The nanobody studied here covered a partly helical patch of the conjugal transfer protein TrbM, where nonpolar side chains lie beside charged ones. All structures and binding outcomes were computed, and none was checked by experiment.

Target sequence: MNNKFLTALLMSILAFSSTYAVADDSDPSVINQSVDANDPCTVFLCMAGKVRGETPSECSGPNKTFFKIVKKKKGKFKPSQTFDARKAFLGNCPSADPKEVSKILSKFGKVR

Starting nanobody: EVQLVESGGGLVQAGGSLRLSCVASGITLKDRIIAWYRQPPGNERDWVATIFVDITQYADSVKGRFTVSRDNAKNTLYLQMNSLEPEDTATYYCWDRKGEIWGQGTLVTVSS

Here is the predicted structure of the unmutated complex.
């Protein structure tokens, strides 16, 4: 099939088009493994790599998204609440293996 | 420059198996987020599976039937497809997330 089709589909999918596959479903990244740094499945994958010491440049954004999830009370960092928020965020990725989520949270769930 | 070349597609009866290959040049697959996608005839491209390091993710429709793996010595990604169904008929592509590069695809046809 032609290159025009492939390019157009990738850009539309990345933009989460509403008429055929965009954002009205339960997972706006379902169309393709999203380059969106805020996508829970992308964040899961990148953080699972970080557990293994692998932080490629395309994971810089997704890793920042994970660590930006922080809970504070009166300006004080709350590790347990941060852990729970990060767990909830990763839980928004249905394909995330629970064993891998546990490894991420064990190492990075309470770290600022 | 990154090149991805898929092979191993063909005609197979329902219930059968195929193993697809994606040979990479210009990159080392060990460090990359690489995915399999498929495009059924007349439909949009669907995510199938992703591998990064030893982390794998699968679409619900293929979970338990498809296995992604990598041979680092051959710089080759594999998709083992078992218990094939007519709905698995598609052109299968590998995709390099960092380079946003697609292979040319390999056609899989599953007959009843």
């Amino acid at each position: 099939m032609n290159n025009k089709f492939l390019t157009a589909l990738l850009m539309s999918i990345l933009a989460f088009s509403s008429t055929y596959a965009v954002a009205d479903d339960s997972d706006p990244s379902v169309i393709n493994q999203s380059v969106d740094a805020n996508d829970p499945c992308t964040v899961f994958l990148c953080m699972a790599g970080k557990v293994r010491g692998e932080t490629p440049s395309e994971c810089s954004g997704p890793n920042k998204t994970f660590f930006k999830i922080v809970k504070k009370k009166k300006g004080k960092f709350k590790p347990s609440q941060t852990f729970d928020a990060r767990k909830a965020f990763l839980g928004n990725c249905p394909s995330a293996d629970p064993k891998e989520v546990s490894k991420i949270l064990s190492k990075f769930g309470k770290v600022r | 420059e990154v090149q991805l070349v898929e092979s191993g597609g063909g005609l197979v009866q329902a219930g059968g198996s195929l193993r697809l290959s994606c040979v990479a040049s210009g990159i080392t697959l060990k460090d990359r987020i690489i995915a399999w996608y498929r495009q059924p005839p007349g439909n949009e491209r669907d995510w199938v599976a992703t591998i990064f390091v030893d982390i794998t993710q699968y679409a619900d429709s293929v979970k338990g039937r498809f296995t992604v793996s990598r041979d680092n010595a051959k710089n080759t990604l594999y998709l083992q497809m078992n218990s094939l169904e007519p709905e698995d008929t598609a052109t299968y592509y590998c995709w390099d997330r960092k380079g946003e590069i697609w292979g040319q695809g390999t056609l899989v046809t599953v007959s009843s």

Residues are numbered sequentially along each chain, not by an antibody scheme. At the start, the binder's CDR2 lay across target F44, L45, A48, G49 and P56 and formed a salt bridge to R52, while CDR3 reached target E58. Each variant was made from, and compared with, the best design so far (the incumbent).

## Variant 1: I34T+V53L

Binder I34 (CDR1) had no persistent target contact, while V53 (CDR2) rested against target R52 and E54. Computed binding went up, and both mutations were kept. L53 retained those partners and T34 gained none, while a shift in pose separated binder F52 from target E54. Leucine may cover the aliphatic stems of the charged residues better, but neither mutation was tested alone.

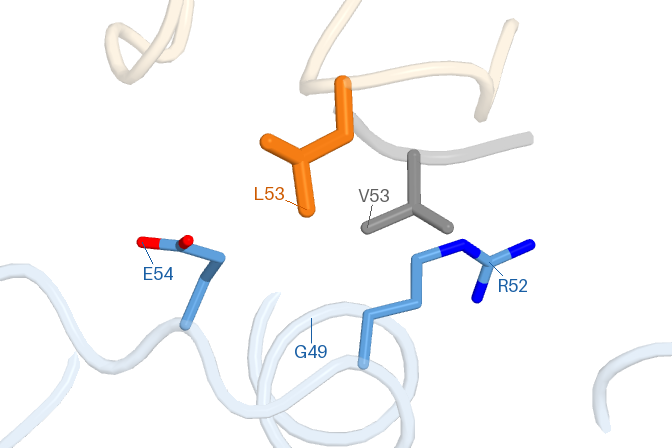
V53L beside target G49, R52 and E54, with the old side chain gray, the new one orange and target residues blue. Dashes in these pictures mark polar contacts in a single prediction; the text counts only contacts that most of the models share.

## Variant 2: D31A+F52P

Binder D31 (CDR1) sat near the like-charged target E54, and F52 (CDR2) lay on target L45, G49 and P56. The pair was predicted to destabilize the complex severely and was discarded. No reliable pose emerged. Losing the aromatic ring and constraining the backbone with proline probably outweighed any relief of charge repulsion.

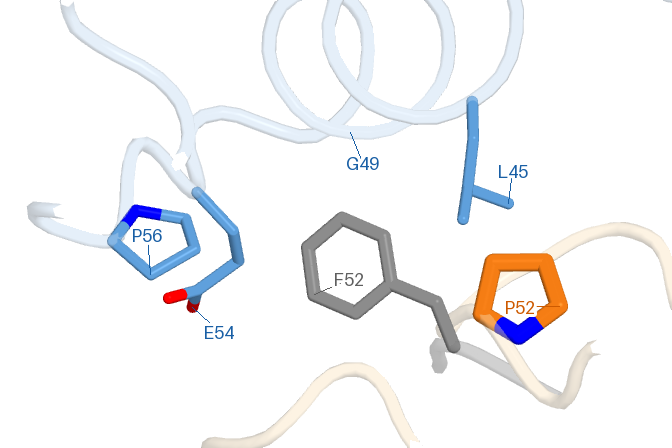
F52P laid onto the earlier pose, with target L45, G49, E54 and P56.

## Variant 3: E100S

In the incumbent, E100 (CDR3) hydrogen-bonded to target S29 and Q33. Computed binding was essentially unchanged, so the incumbent stayed. Serine only grazed target N32 in an adjusted pose, suggesting that those peripheral hydrogen bonds contributed little.

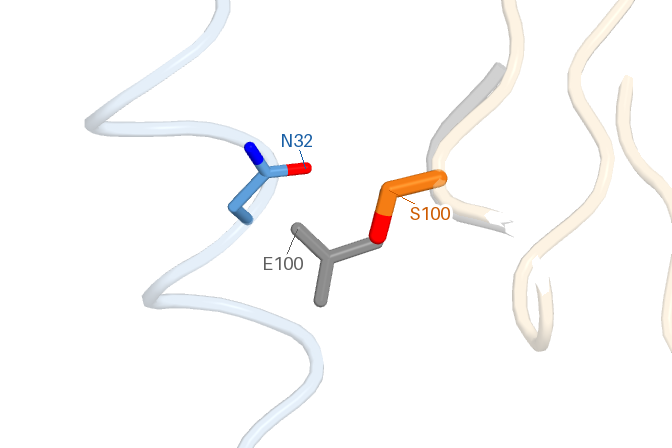
E100S near target N32, with the old binder laid onto the new pose.

## Variant 4: R97H+E100D

Both mutations lay in CDR3, where R97 skimmed target D36, T42 and E58, and E100 bonded to target S29 and Q33. This variant was predicted to bind better and became the incumbent. H97 hydrogen-bonded to target E58, D100 had no lasting partner, and the repositioned binder brought its W47 against target S95. A compact histidine may meet E58 more precisely than a flexible arginine, although either mutation could have supplied the gain.

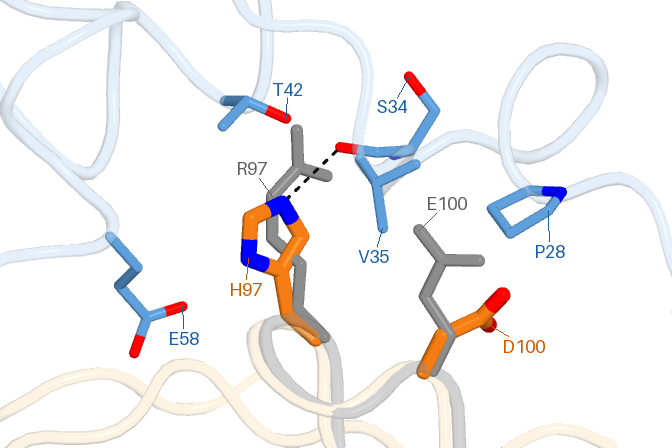
R97H+E100D with target P28, S34, V35, T42 and E58, the old binder laid onto the new pose.

## Variant 5: I33D+F52W

Binder I33 (CDR1) touched target E58 and hydrogen-bonded to it through the backbone, while F52 covered target L45, P56 and C59. Computed binding fell sharply, and the pair was rejected. The binder could not be placed with confidence. Aspartate might repel E58, and tryptophan might be too large for the phenylalanine site.

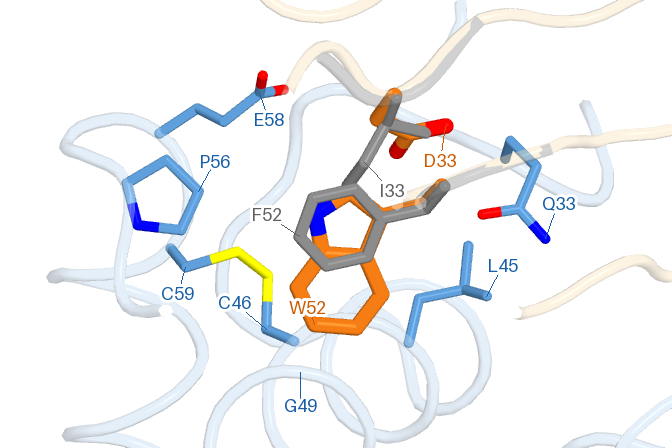
I33D+F52W laid onto the earlier pose, with target Q33, L45, P56, E58 and C59.

## Variant 6: I55F

I55 (CDR2) nestled against target L45, A48 and R52. The mutation was computed to be unfavorable and was not kept. Phenylalanine retained target L45 but otherwise met G49, E54, P56 and C59. Binder W47 left target S95, and binder D54 lost its packing against target R52. The ring apparently displaced the loop instead of filling the isoleucine site.

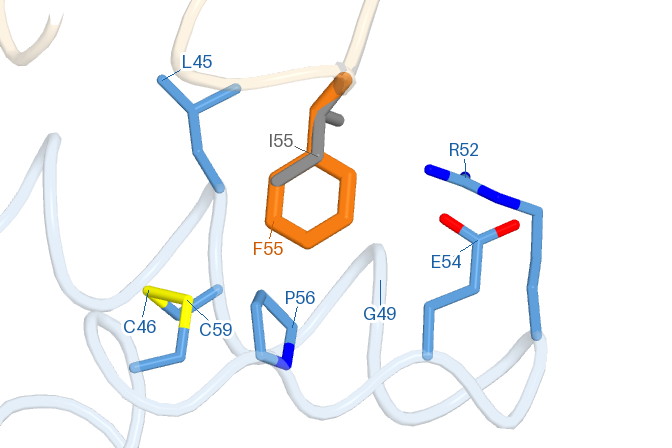
I55F among target L45, G49, R52, E54, P56 and C59, with the old binder laid onto the new pose.

## Variant 7: T50R+Q57S

In CDR2, T50 brushed target L45, while Q57 lay against target F44, L45 and S95 and hydrogen-bonded to the serine. Together the mutations were expected to hurt binding greatly, and the incumbent stood. In the shifted pose, R50 pressed on target L45 and S57 scarcely reached target S95. Placing a charge against leucine and uncovering nonpolar surface could both have been costly.

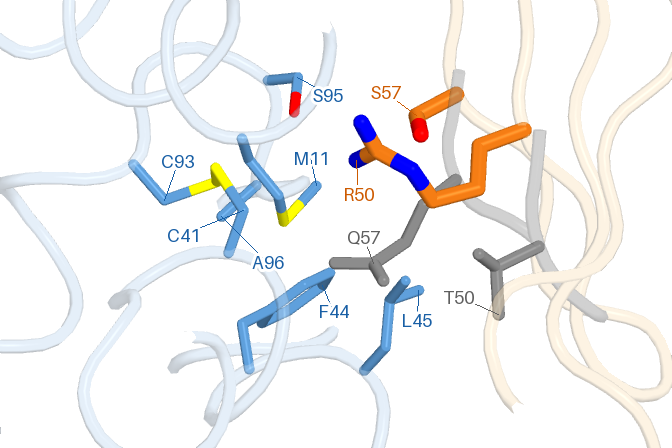
T50R+Q57S near target F44, L45 and S95.

## Variant 8: R32N+L53A

Binder R32 (CDR1) had marginal contact with target E58, and L53 leaned on target E54. The variant was predicted to bind much worse and was dropped. Its pose was too uncertain to interpret. Removing a positive charge near an acidic surface, or losing leucine's coverage, may have been responsible.

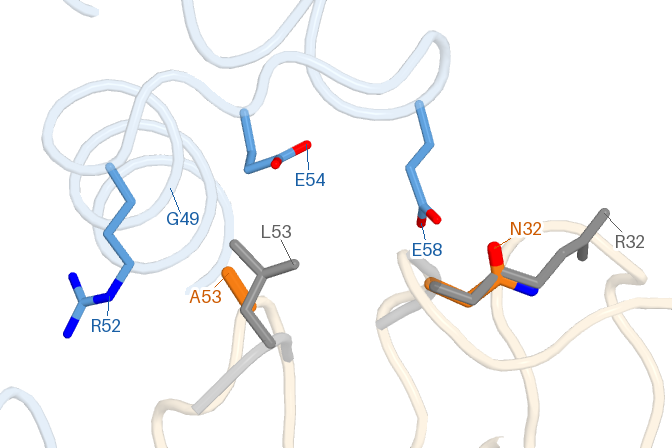
R32N+L53A laid onto the earlier pose, with target R52, E54 and E58.

## Variant 9: Q57L

This mutation replaced the glutamine that contacted target F44 and L45 and hydrogen-bonded to target S95. It was predicted to stabilize the complex and was carried forward. Leucine kept all those neighbors and added target C41. The hydrogen bond disappeared, as did the packing of binder W47 on target S95 and binder D54 on target R52, though the salt bridge survived the shift. Nonpolar coverage seemed more valuable here than a polar bond.

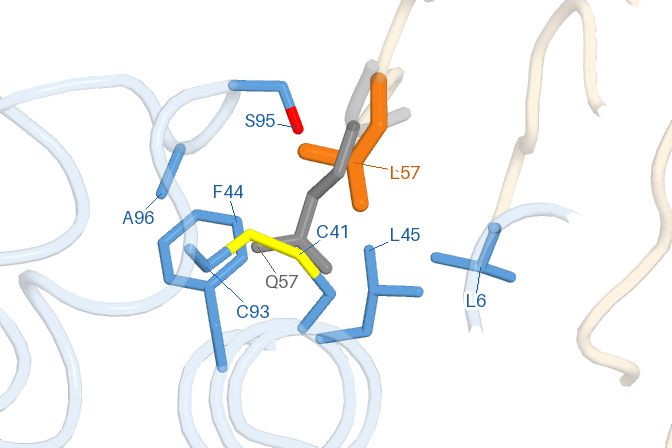
Q57L among target C41, F44, L45, C93 and S95.

## Variant 10: D31P

Binder D31 still lay close to the negatively charged target E54. With proline in its place, computed binding went down, and aspartate was retained. P31 met target Q33, but the binder moved and its K98 lost a backbone hydrogen bond to target E58. Proline's rigidity may have cost more than removing the charge gained.

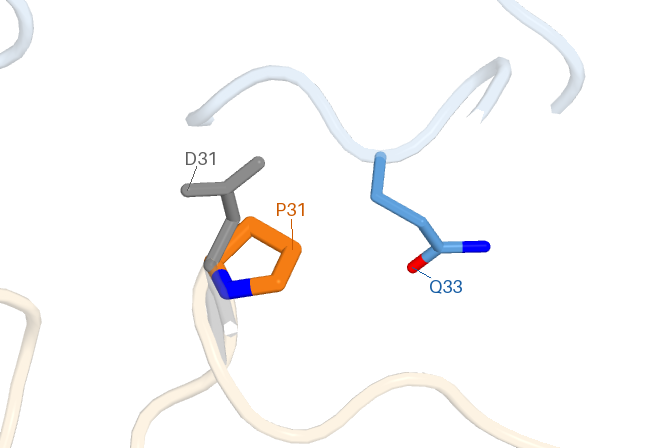
D31P beside target Q33, with the old binder laid onto the new pose.

## Variant 11: D100N

D100 had no consistent partner on the target. Its neutral counterpart was predicted to bind about equally well and was not adopted. N100 made only glancing contact with target S29 after a shift in pose, so the negative charge appeared dispensable.

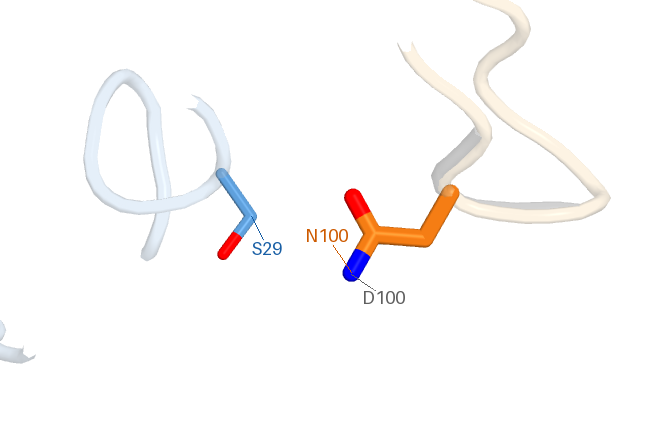
D100N near target S29, with the old binder laid onto the new pose.

## Variant 12: F52L+L53Q

Binder F52 spanned target L45, P56 and C59, and L53 adjoined target E54. The pair was computed to be highly unfavorable and was set aside. Of the ring's partners, L52 kept only L45. Q53 added a hydrogen bond to target E54, and the shift brought binder T50 onto target L45 and binder L57 onto target C93. These additions may not have compensated for uncovering P56 and C59.

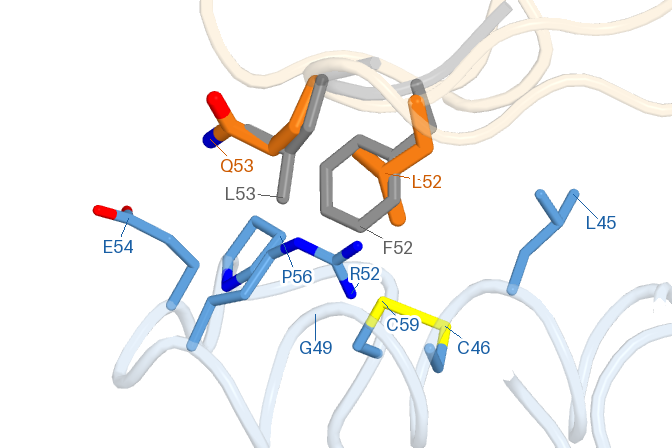
F52L+L53Q with target L45, E54, P56 and C59.

## Variant 13: D100E

This mutation restored the original glutamate in place of D100, which lacked a stable target contact. It was expected to hurt binding, and D100 remained. E100 also found no partner, but the pose changed and binder H97 lost the hydrogen bond and packing it had by then established with target D36. The effect seemed indirect, perhaps acting through the shape of CDR3.

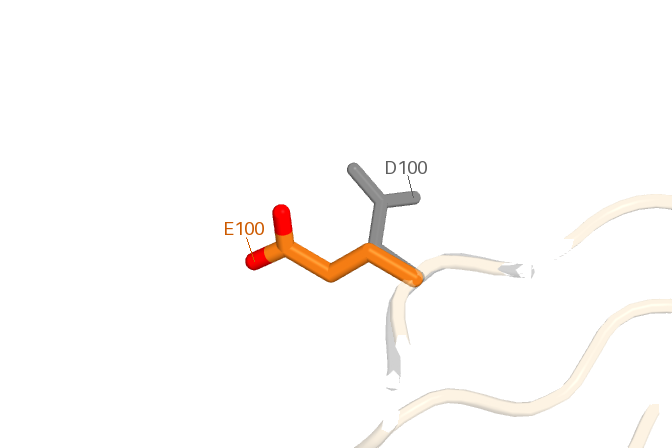
D100E with the old binder laid onto the new pose and no target residue close enough to draw.

## Variant 14: F52Y+D54F

Binder F52 sat over target L45, P56 and C59, while D54 (CDR2) formed the salt bridge to target R52. The variant was predicted to bind worse and was rejected. It docked differently, with Y52 on target T42, L45 and C46, and F54 on target E54 and P56. Losing the salt bridge or accommodating the added hydroxyl could have upset the original register.

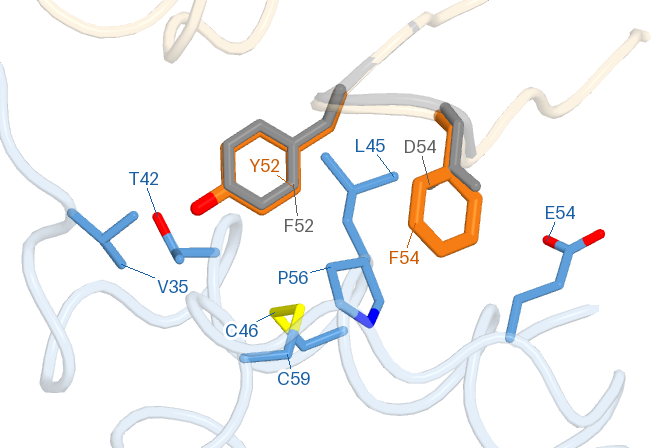
F52Y+D54F with target T42, L45, C46, E54 and P56, the old binder laid onto the new pose.

## Variant 15: K98N+D100T

K98 (CDR3) hydrogen-bonded to target S57, lay along target E58 and bonded to it through the backbone, whereas D100 had no regular partner. Computed binding dropped steeply, and neither mutation was kept. N98 hardly reached target E58, T100 remained unengaged, and binder H97 moved from target D36 to V35. Lysine's reach and charge probably suited this acidic edge, though T100 may have shared the blame.

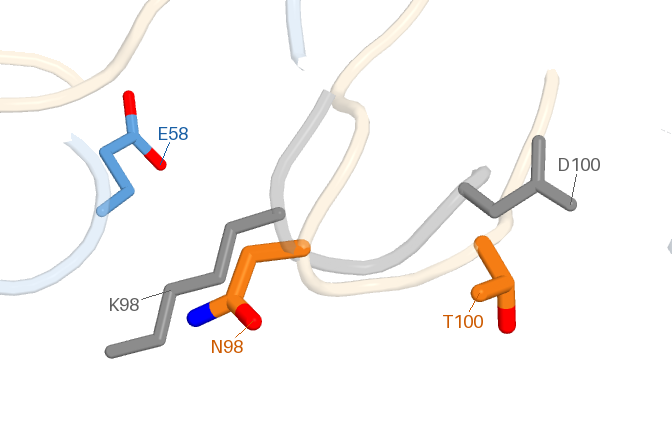
K98N+D100T near target E58, with the old binder laid onto the new pose.

## Variant 16: Y58D+K98S

Binder Y58 (CDR2) lightly touched target S95, and K98 engaged target S57 and E58. These mutations were predicted to destabilize the complex and were discarded. Neither new residue held a target contact, and the shift again separated binder H97 from target D36. This was consistent with a need for a long side chain at 98, but Y58D confounded the comparison.

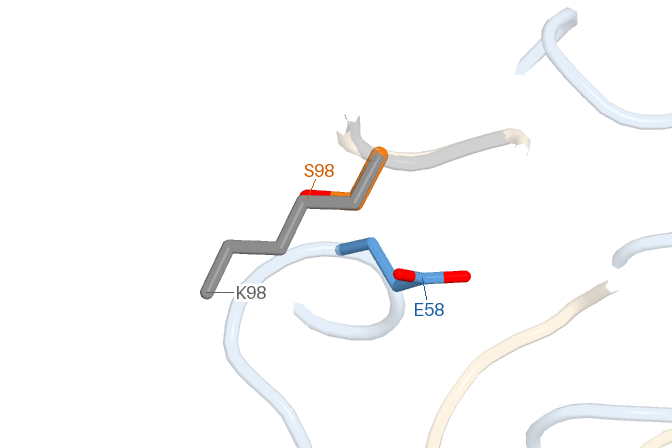
K98S near target E58, with the old binder laid onto the new pose.

## Variant 17: I33V

Binder I33 met target E58 through both packing and a backbone hydrogen bond. Shortening it was computed to be strongly unfavorable, so isoleucine stayed. The nanobody adopted another pose, in which V33 lay against target L45. Isoleucine's extra carbon may have helped seat CDR1 beside E58.

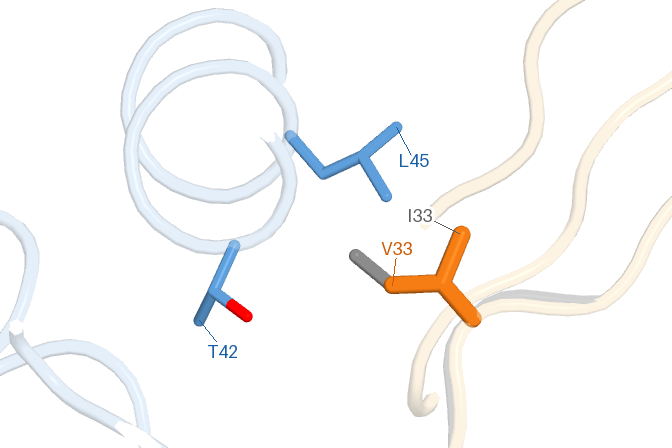
I33V with target T42 and L45, the old binder laid onto the new pose.

## Variant 18: D100V

Valine replaced D100, which had no enduring target contact. Computed binding went down, leaving the incumbent in place. V100 just grazed target V30, and binder K98 lost its backbone bond to target E58 as the pose moved. A branched, nonpolar residue may have altered CDR3, although the local contacts did not explain the result.

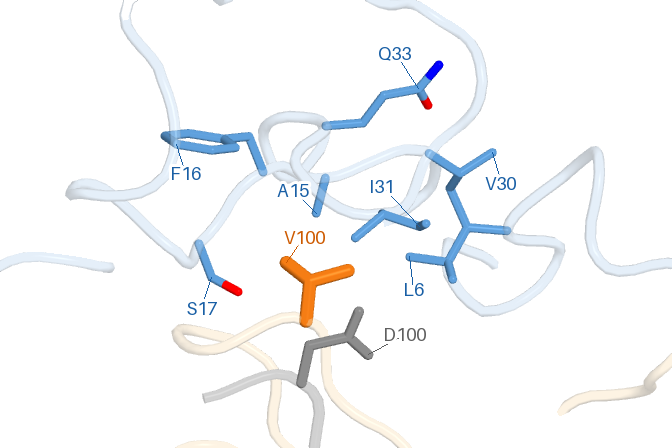
D100V near target V30, I31 and Q33.

## Final design and target preferences

The best design was variant 9, which carried I34T+V53L+Q57L+R97H+E100D. It had a confidently modeled interface and was predicted to bind far better than the starting nanobody.

Final sequence: EVQLVESGGGLVQAGGSLRLSCVASGITLKDRITAWYRQPPGNERDWVATIFLDITLYADSVKGRFTVSRDNAKNTLYLQMNSLEPEDTATYYCWDHKGDIWGQGTLVTVSS

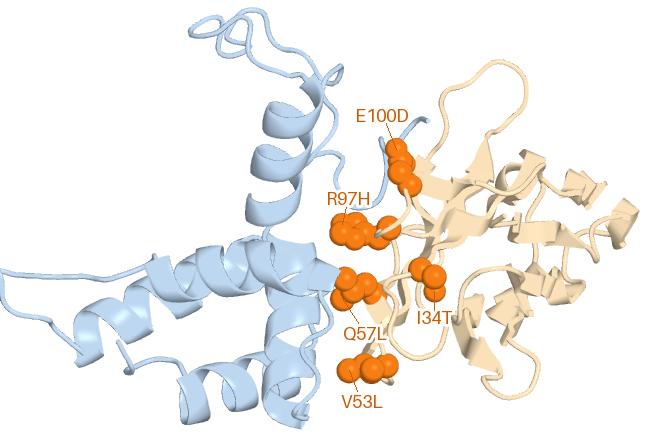
The final complex, with the target pale blue, the binder pale orange and side chains that differ from the start as orange spheres.

The predictions favored close nonpolar coverage of the surface around target L45. Binder F52 covered target L45, P56 and C59, I55 fitted against F44, L45, A48 and R52, and L57 extended the patch to C41. Leucine was preferred to glutamine at 57, and isoleucine to phenylalanine at 55. Every replacement of F52 came with poorer computed binding, although each had a companion mutation.

At the charged rim, the favored design paired binder D54 with target R52 and laid L53 against target E54. Target E58 was held by binder I33, H97 and K98, with H97 also bonding to target D36 and K98 to target S57. Position 100 made little direct contact, yet with H97 present, small polar aspartate or asparagine was preferred to glutamate or valine.

The predictions argued against shortening I33 or placing proline at 31 and, less directly, against shortening K98 or adding a charge beside target L45. New contacts generally did not improve computed binding when they came at the expense of the nonpolar patch or the bonds to target D36 and E58.